# Designing a nanobody against a bacterial HxlR-family transcriptional regulator

Target: MIKENLKKFELIEDCPVRSVLDRVGDKWSILVITILGECGTLRFNELNAVIGTISQKMLTVTLKTLEADGLISRKIYPQVPPRVEYSLTPLGESLLPAMSLLVDWALKNMPAIQASRKEYSQRKVLV

Starting nanobody, numbered sequentially along the chain: QVQLQESGGGLVQSGGSLRLSCAASRNLAGAFSQGWYRQAPGNQRELVASILRFGIIVYVDSVKGRFTISRDIAENTVYLQMNSLNPEDTAVYYCKGREFSSVGSDKYWGKGTQVTVSS

Folding the sequences together gives this model.
Amino acid sequence: MIKENLKKFELIEDCPVRSVLDRVGDKWSILVITILGECGTLRFNELNAVIGTISQKMLTVTLKTLEADGLISRKIYPQVPPRVEYSLTPLGESLLPAMSLLVDWALKNMPAIQASRKEYSQRKVLV
Amino acid sequence: QVQLQESGGGLVQSGGSLRLSCAASRNLAGAFSQGWYRQAPGNQRELVASILRFGIIVYVDSVKGRFTISRDIAENTVYLQMNSLNPEDTAVYYCKGREFSSVGSDKYWGKGTQVTVSS
Repeated sequence: MIKENLKKFELIEDCPVRSVLDRVGDKWSILVITILGECGTLRFNELNAVIGTISQKMLTVTLKTLEADGLISRKIYPQVPPRVEYSLTPLGESLLPAMSLLVDWALKNMPAIQASRKEYSQRKVLV
Repeated sequence: QVQLQESGGGLVQSGGSLRLSCAASRNLAGAFSQGWYRQAPGNQRELVASILRFGIIVYVDSVKGRFTISRDIAENTVYLQMNSLNPEDTAVYYCKGREFSSVGSDKYWGKGTQVTVSS
């Protein structure tokens, strides 16, 4: 019992979940994974256009991070000019349920969060 | 389980219009996506249009400007307005819904409705 609790504590300190969250827990990663999950395969400019609000630099960084983590694949087709496409890997597909649950929570609770933010900013403390 | 039922398919002349309807057996307003796919003979099923979360609507390039996807949440129905149809739009059109749980994803497909565009 006590040794098992110490092992859980050590795993939390070295937890691979924290490593994943540091890289893919941002809104751009969630949007890319969501869009690819529905659309299947898209090119860079198609992803950029669907999101609409992301810079090309940020989309590039996001795609590189997701590819490095094995969540998306990049395929180059041998044609002239070369066609480059992005899609989810099976690992990336497996992430969709977890991300969808977090998004569901956020959407349900956004009114309460916004009310709390407004109240907090109105309670400025003077020194 | 969710049942999806398409209607509104048929035969139409090139340049014509059709409106497809997809009725769901329960409310899917909170779903990951609701959309339309099509499959022509000898081809893979392809995305036509979909409503995703965050107000994102996607269309395949070949239908942009001609097709409009919409949803009536009160009637649990998704529509595809198809204008300026051409023979290349001939296919079986399928309604799709997708939901997630903590353990996976559920995909719901209708039985399909035939759309035939004559030249």

All structures and binding outcomes here are computational predictions, and none has been measured.

## Mutant 1

Binder R53, in CDR2, forms a salt bridge with target D104. What does R53Q do?

Prediction: Binding is greatly improved, and this mutant becomes the incumbent, the best design so far. Q53 hydrogen-bonds to target S100 and packs against V103. Binder F32, F54 and I56 gain contacts with target G37, M99 and T34, respectively. The shorter, neutral side chain probably lets the loops settle closer.

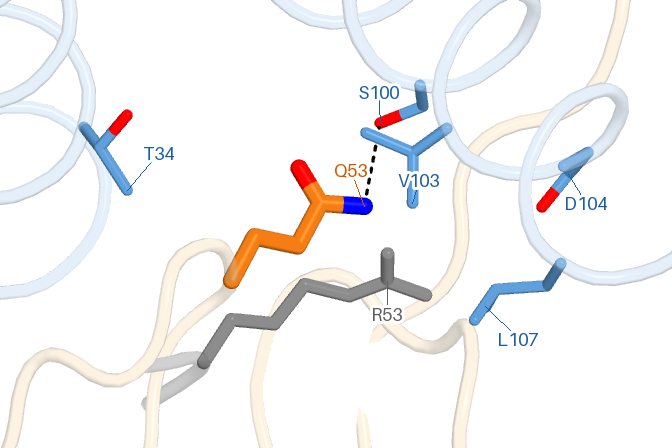
R53Q near target S100, V103 and D104, with the old side chain gray, the new one orange and target residues blue. In every panel, a dashed line is a polar contact in that particular model; the description keeps to bonds found in a majority of the models.

## Mutant 2

In CDR2, binder L52 rests on target T34, I35 and E38, and binder I56 on target L31, T34 and I35. How do L52T and I56Y fare together?

Prediction: The pair is far inferior by the score. Neither new residue reaches target I35, and binder Y37 and Q53 lose hydrogen bonds. Uncovering that hydrophobic side chain is a plausible cause.

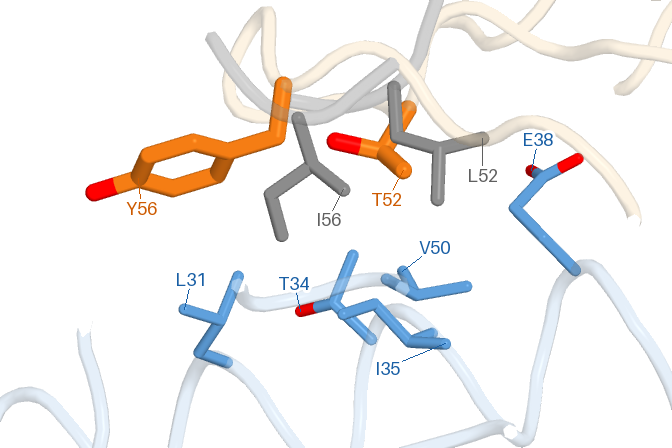
I56Y and L52T beside target L31, T34, I35 and E38.

## Mutant 3

Binder Q53 meets target S100 and V103, while its CDR2 neighbor I57 only grazes target V50. What follows from Q53K with I57E?

Prediction: Binding is reduced. K53 keeps glutamine's contacts and restores the salt bridge to target D104, while E57 finds no lasting partner. The three neighboring contacts gained in mutant 1 disappear, hinting that a long cation shifts the fit, though E57 may share the blame.

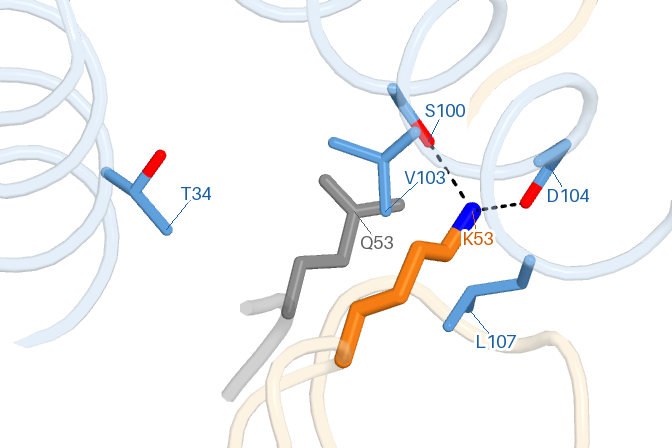
Q53K with target S100, V103 and D104.

## Mutant 4

Binder F32 in CDR1 covers target T34, G37, E38 and L96. Binder S50 in CDR2 hydrogen-bonds to target E38, and binder F100 in CDR3 lies on target L96, P97 and S100. What happens with F32L, S50G and F100W?

Prediction: The combination is very damaging. L32 retains only target L96, W100 loses that residue, and G50 makes no stable contact. Leucine probably covers too little surface, but the three effects cannot be separated.

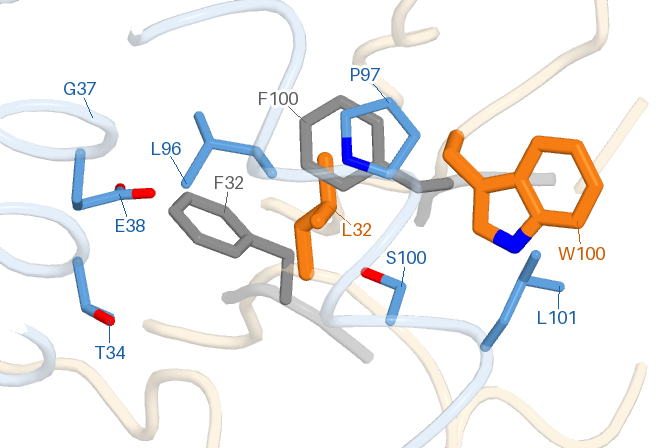
F32L and F100W among target T34, E38, L96, P97 and S100.

## Mutant 5

Binder F32 and S50 both contact target E38, and binder I57 brushes target V50. What is the effect of F32E, S50R and I57L?

Prediction: Binding is sharply reduced. The model cannot place the nanobody reliably, so new contacts are unknown. Glutamate might be repelled by target E38, and arginine might not fit serine's space.

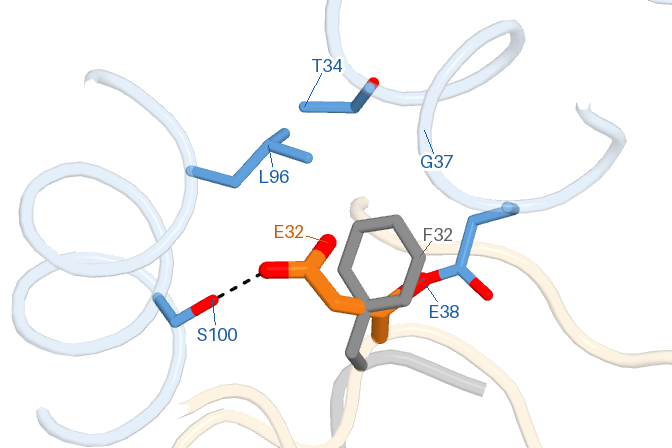
F32E near target T34, E38 and L96.

## Mutant 6

Binder G30, in CDR1, skims target D104 and L107. Binder F32 spans target T34, G37, E38 and L96, and binder F54 in CDR2 contacts target I30, M99 and V103. How does the design respond to G30Q, F32M and F54L?

Prediction: These replacements are very harmful together. No dependable binding arrangement emerges, so contacts offer no explanation. One possibility is that flexible methionine substitutes poorly for a flat ring.

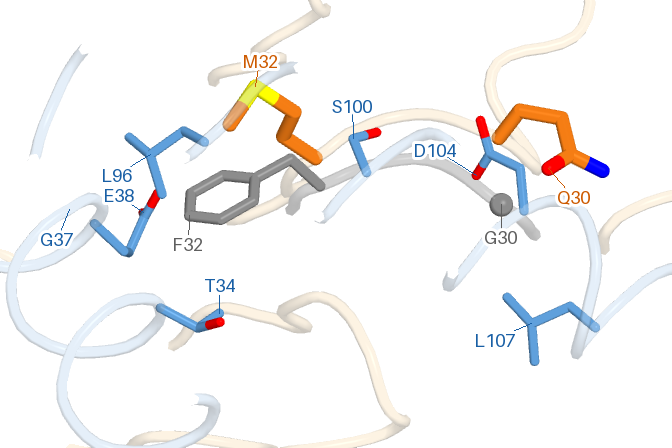
F32M and G30Q with target T34, E38, L96, D104 and L107.

## Mutant 7

Binder F32, S50 and L52 surround target E38, with the leucine also on target T34 and I35. What comes of F32Y, S50N and L52P?

Prediction: By the score, this mutant is much inferior. Its position on the target is uncertain. Proline could distort CDR2, or the added hydroxyl could crowd the interface.

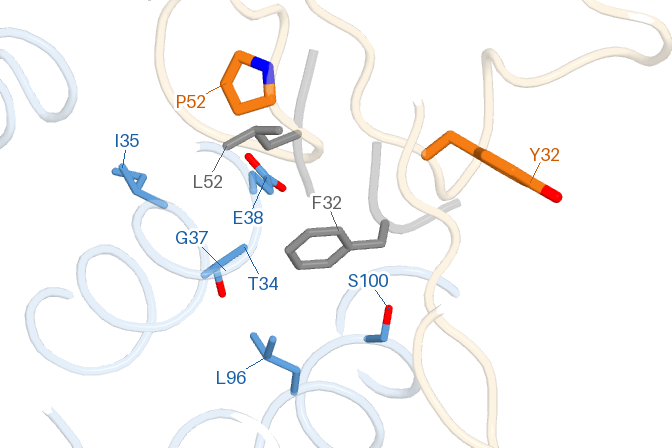
F32Y and L52P near target T34, I35, E38 and L96.

## Mutant 8

Binder G30 lightly touches target D104 and L107, binder F54 sits on target I30, M99 and V103, and binder I57 grazes target V50. Where do G30N, F54L and I57L lead?

Prediction: Binding is essentially unchanged, and the incumbent stays. N30 hydrogen-bonds to target D104 and packs on L107, L54 meets target L31 and V103, and L57 remains peripheral. Binder Y37 loses its bond to target E38 and binder V58 leaves target V50, perhaps offsetting the gains.

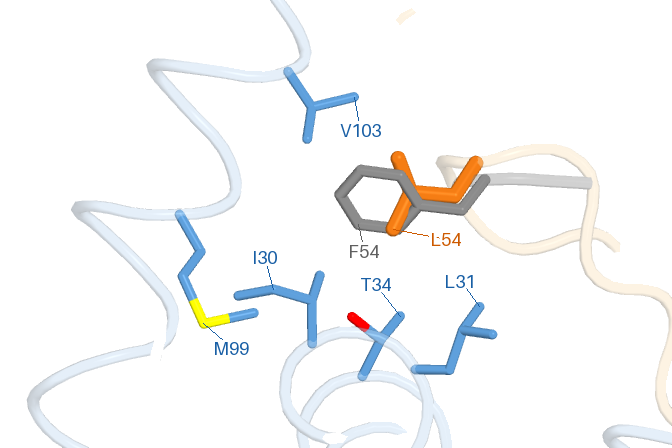
F54L among target I30, L31, M99 and V103.

## Mutant 9

Binder G30 lies near target D104 and L107, binder F32 covers target T34, G37, E38 and L96, and binder I56 rests on target L31, T34 and I35. What do G30V, F32Y and I56L do?

Prediction: The set is highly damaging. V30 packs against target D104 and L107, and L56 keeps target L31 and I35, but Y32 has no persistent contact. Losing the ring's packing seems the likeliest cause.

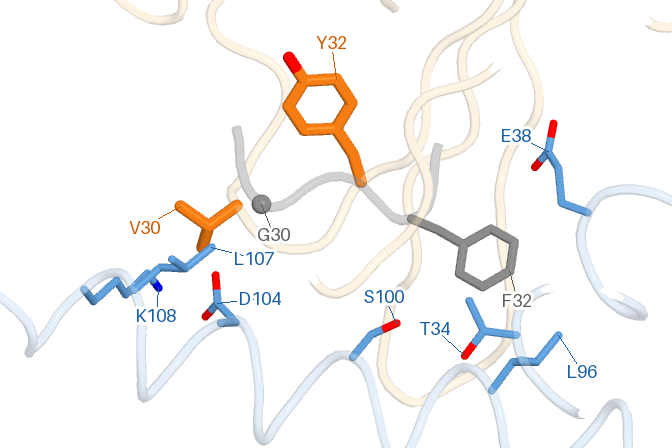
F32Y and G30V with target T34, E38, L96, D104 and L107.

## Mutant 10

Binder S50 hydrogen-bonds to target E38, and binder I56 contacts target L31, T34 and I35. What if both shrink, through S50G and I56V?

Prediction: The pair is tolerated, with no clear gain, and is not kept. G50 loses contact and V56 holds only target I35. Binder S33 now packs on target E38 and binder K96 forms a salt bridge with it, possibly compensating. This makes S50G a less likely culprit in mutant 4.

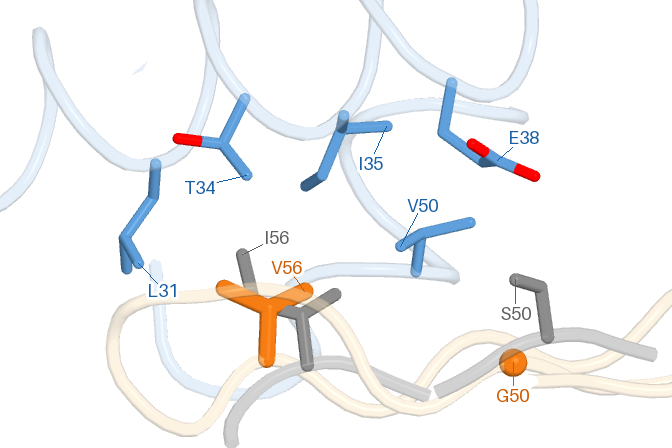
I56V and S50G beside target L31, T34, I35 and E38.

## Mutant 11

In CDR1, binder G30 skims target D104 and L107, while binder S33 hydrogen-bonds to target E38. How do G30T and S33H fare?

Prediction: Binding is strongly reduced. T30 reaches target L107 and H33 keeps the hydrogen bond, yet binder F32 loses target T34, G37 and E38. Either bulky histidine or branched threonine may displace the ring. Valine at position 30 accompanied a similar loss, though the ring was also replaced there.

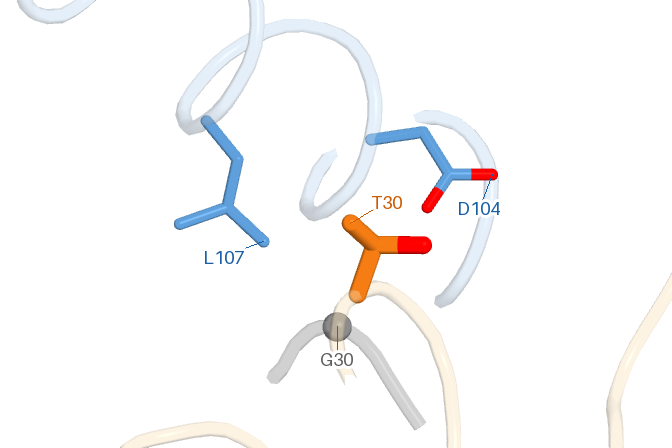
G30T next to target D104 and L107.

## Mutant 12

Binder G30 borders target D104 and L107, binder F54 contacts target I30, M99 and V103, and binder V58 in CDR2 rests on target C39 and V50. What results from G30N, F54L and V58P?

Prediction: The trio is advantageous and becomes the incumbent. N30 packs on target L107, L54 nestles among target I30, L31, T34 and V103, and P58 keeps valine's partners. Binder framework residue L47 gains target C39. Mutant 8 shared the first two replacements without benefit, suggesting that proline steadies this region or that retaining binder I57 matters.

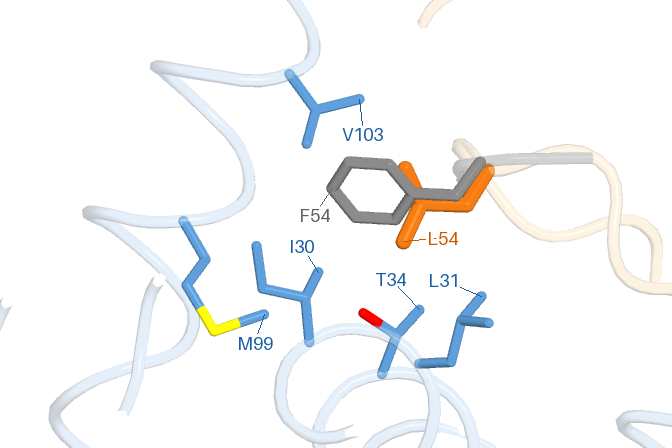
F54L with target I30, L31, T34 and V103.

## Mutant 13

Binder I56 now touches target L31, I35 and V50, whereas binder S105 in CDR3 has no regular partner. What do I56T and S105E bring?

Prediction: Together they are helpful, giving a new incumbent. T56 contacts only target I35, and E105 stays off the target. Binder R98 takes over from binder K96 in the salt bridge to target E38. These contacts do not clearly explain the gain, and neither replacement can be credited alone.

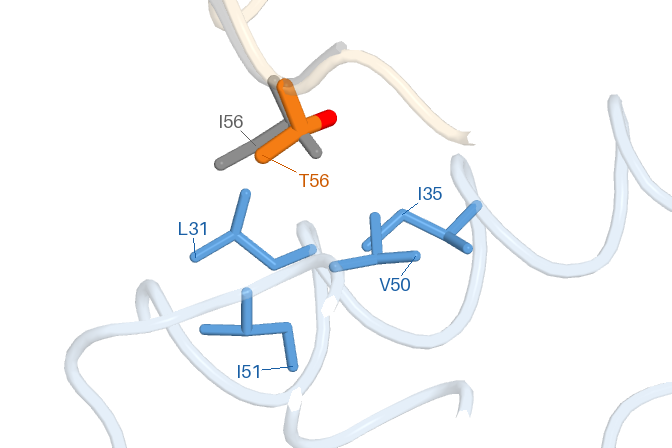
I56T near target L31, I35 and V50.

## Mutant 14

Binder F32 packs against target T34, E38 and L96. What does F32Q do by itself?

Prediction: Binding is reduced. Q32 merely brushes target T34, E38 and S100, and loses L96. This single replacement shows that position 32 matters, probably because a broad nonpolar ring covers the site better than a polar amide.

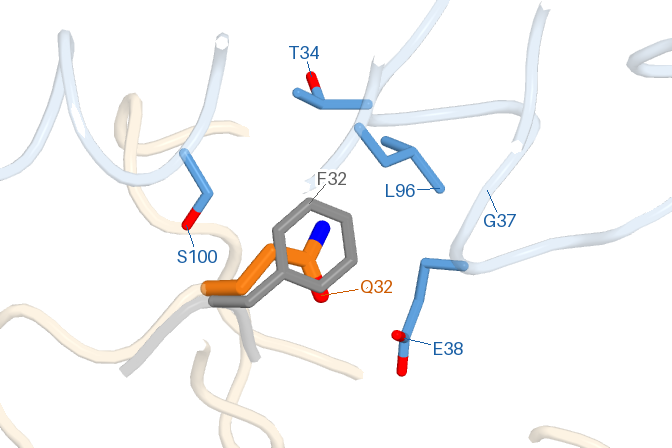
F32Q among target T34, E38, L96 and S100.

## Mutant 15

Binder L52 lies on target I35 and E38, and binder S101 in CDR3 grazes target P97 and L101. How do L52T and S101A compare with the incumbent?

Prediction: They are markedly inferior by the score. A101 changes little, but T52 trades target I35 for T34, and binder Y37 loses its hydrogen bond to target E38. Both losses echo mutant 2, pointing to threonine as too short and polar here.

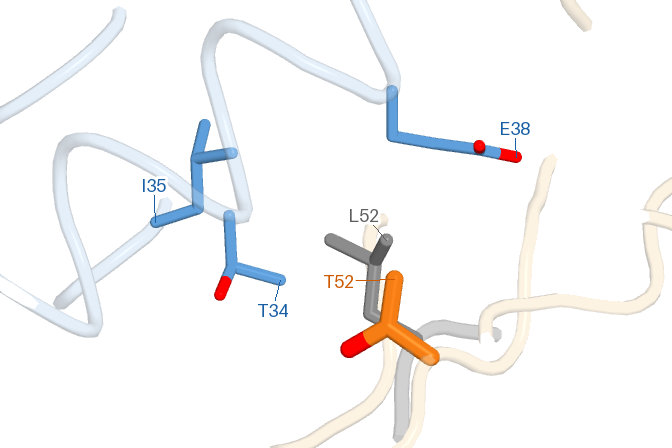
L52T beside target T34, I35 and E38.

## The resulting design

Mutant 13 is the overall best, with a confidently modelled interface and predicted binding far better than the start. It carries G30N, R53Q, F54L, I56T, V58P and S105E.

Final sequence: QVQLQESGGGLVQSGGSLRLSCAASRNLANAFSQGWYRQAPGNQRELVASILQLGTIPYVDSVKGRFTISRDIAENTVYLQMNSLNPEDTAVYYCKGREFSSVGEDKYWGKGTQVTVSS

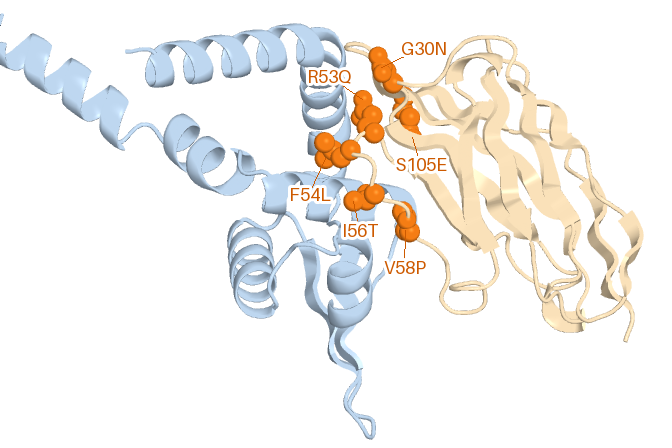
The final complex, with the target pale blue, the binder pale orange and side chains that differ from the start as orange spheres.

## What this target wants from a binder

The predictions favor nonpolar packing on the target's helices, with polar partners around target E38. On the binder, that means phenylalanine at 32 over target T34, E38 and L96, and leucine at 52 on target I35. Binder F100 covers target L96 and P97, although it was never varied alone. Binder S33, Y37, S50 and R98 supply the bonds to target E38, with S50 apparently dispensable.

At binder position 53, neutral glutamine facing target S100 and V103 is favored over a long cation reaching for D104. Asparagine at 30, leucine at 54, threonine at 56, proline at 58 and glutamate at 105 are supported only in combination.

The predictions argue against replacing binder F32, shortening binder L52 or combining a branched residue at 30 with a bulky one at 33. A new salt bridge or contact appears to be a poor trade when it disturbs the central packing.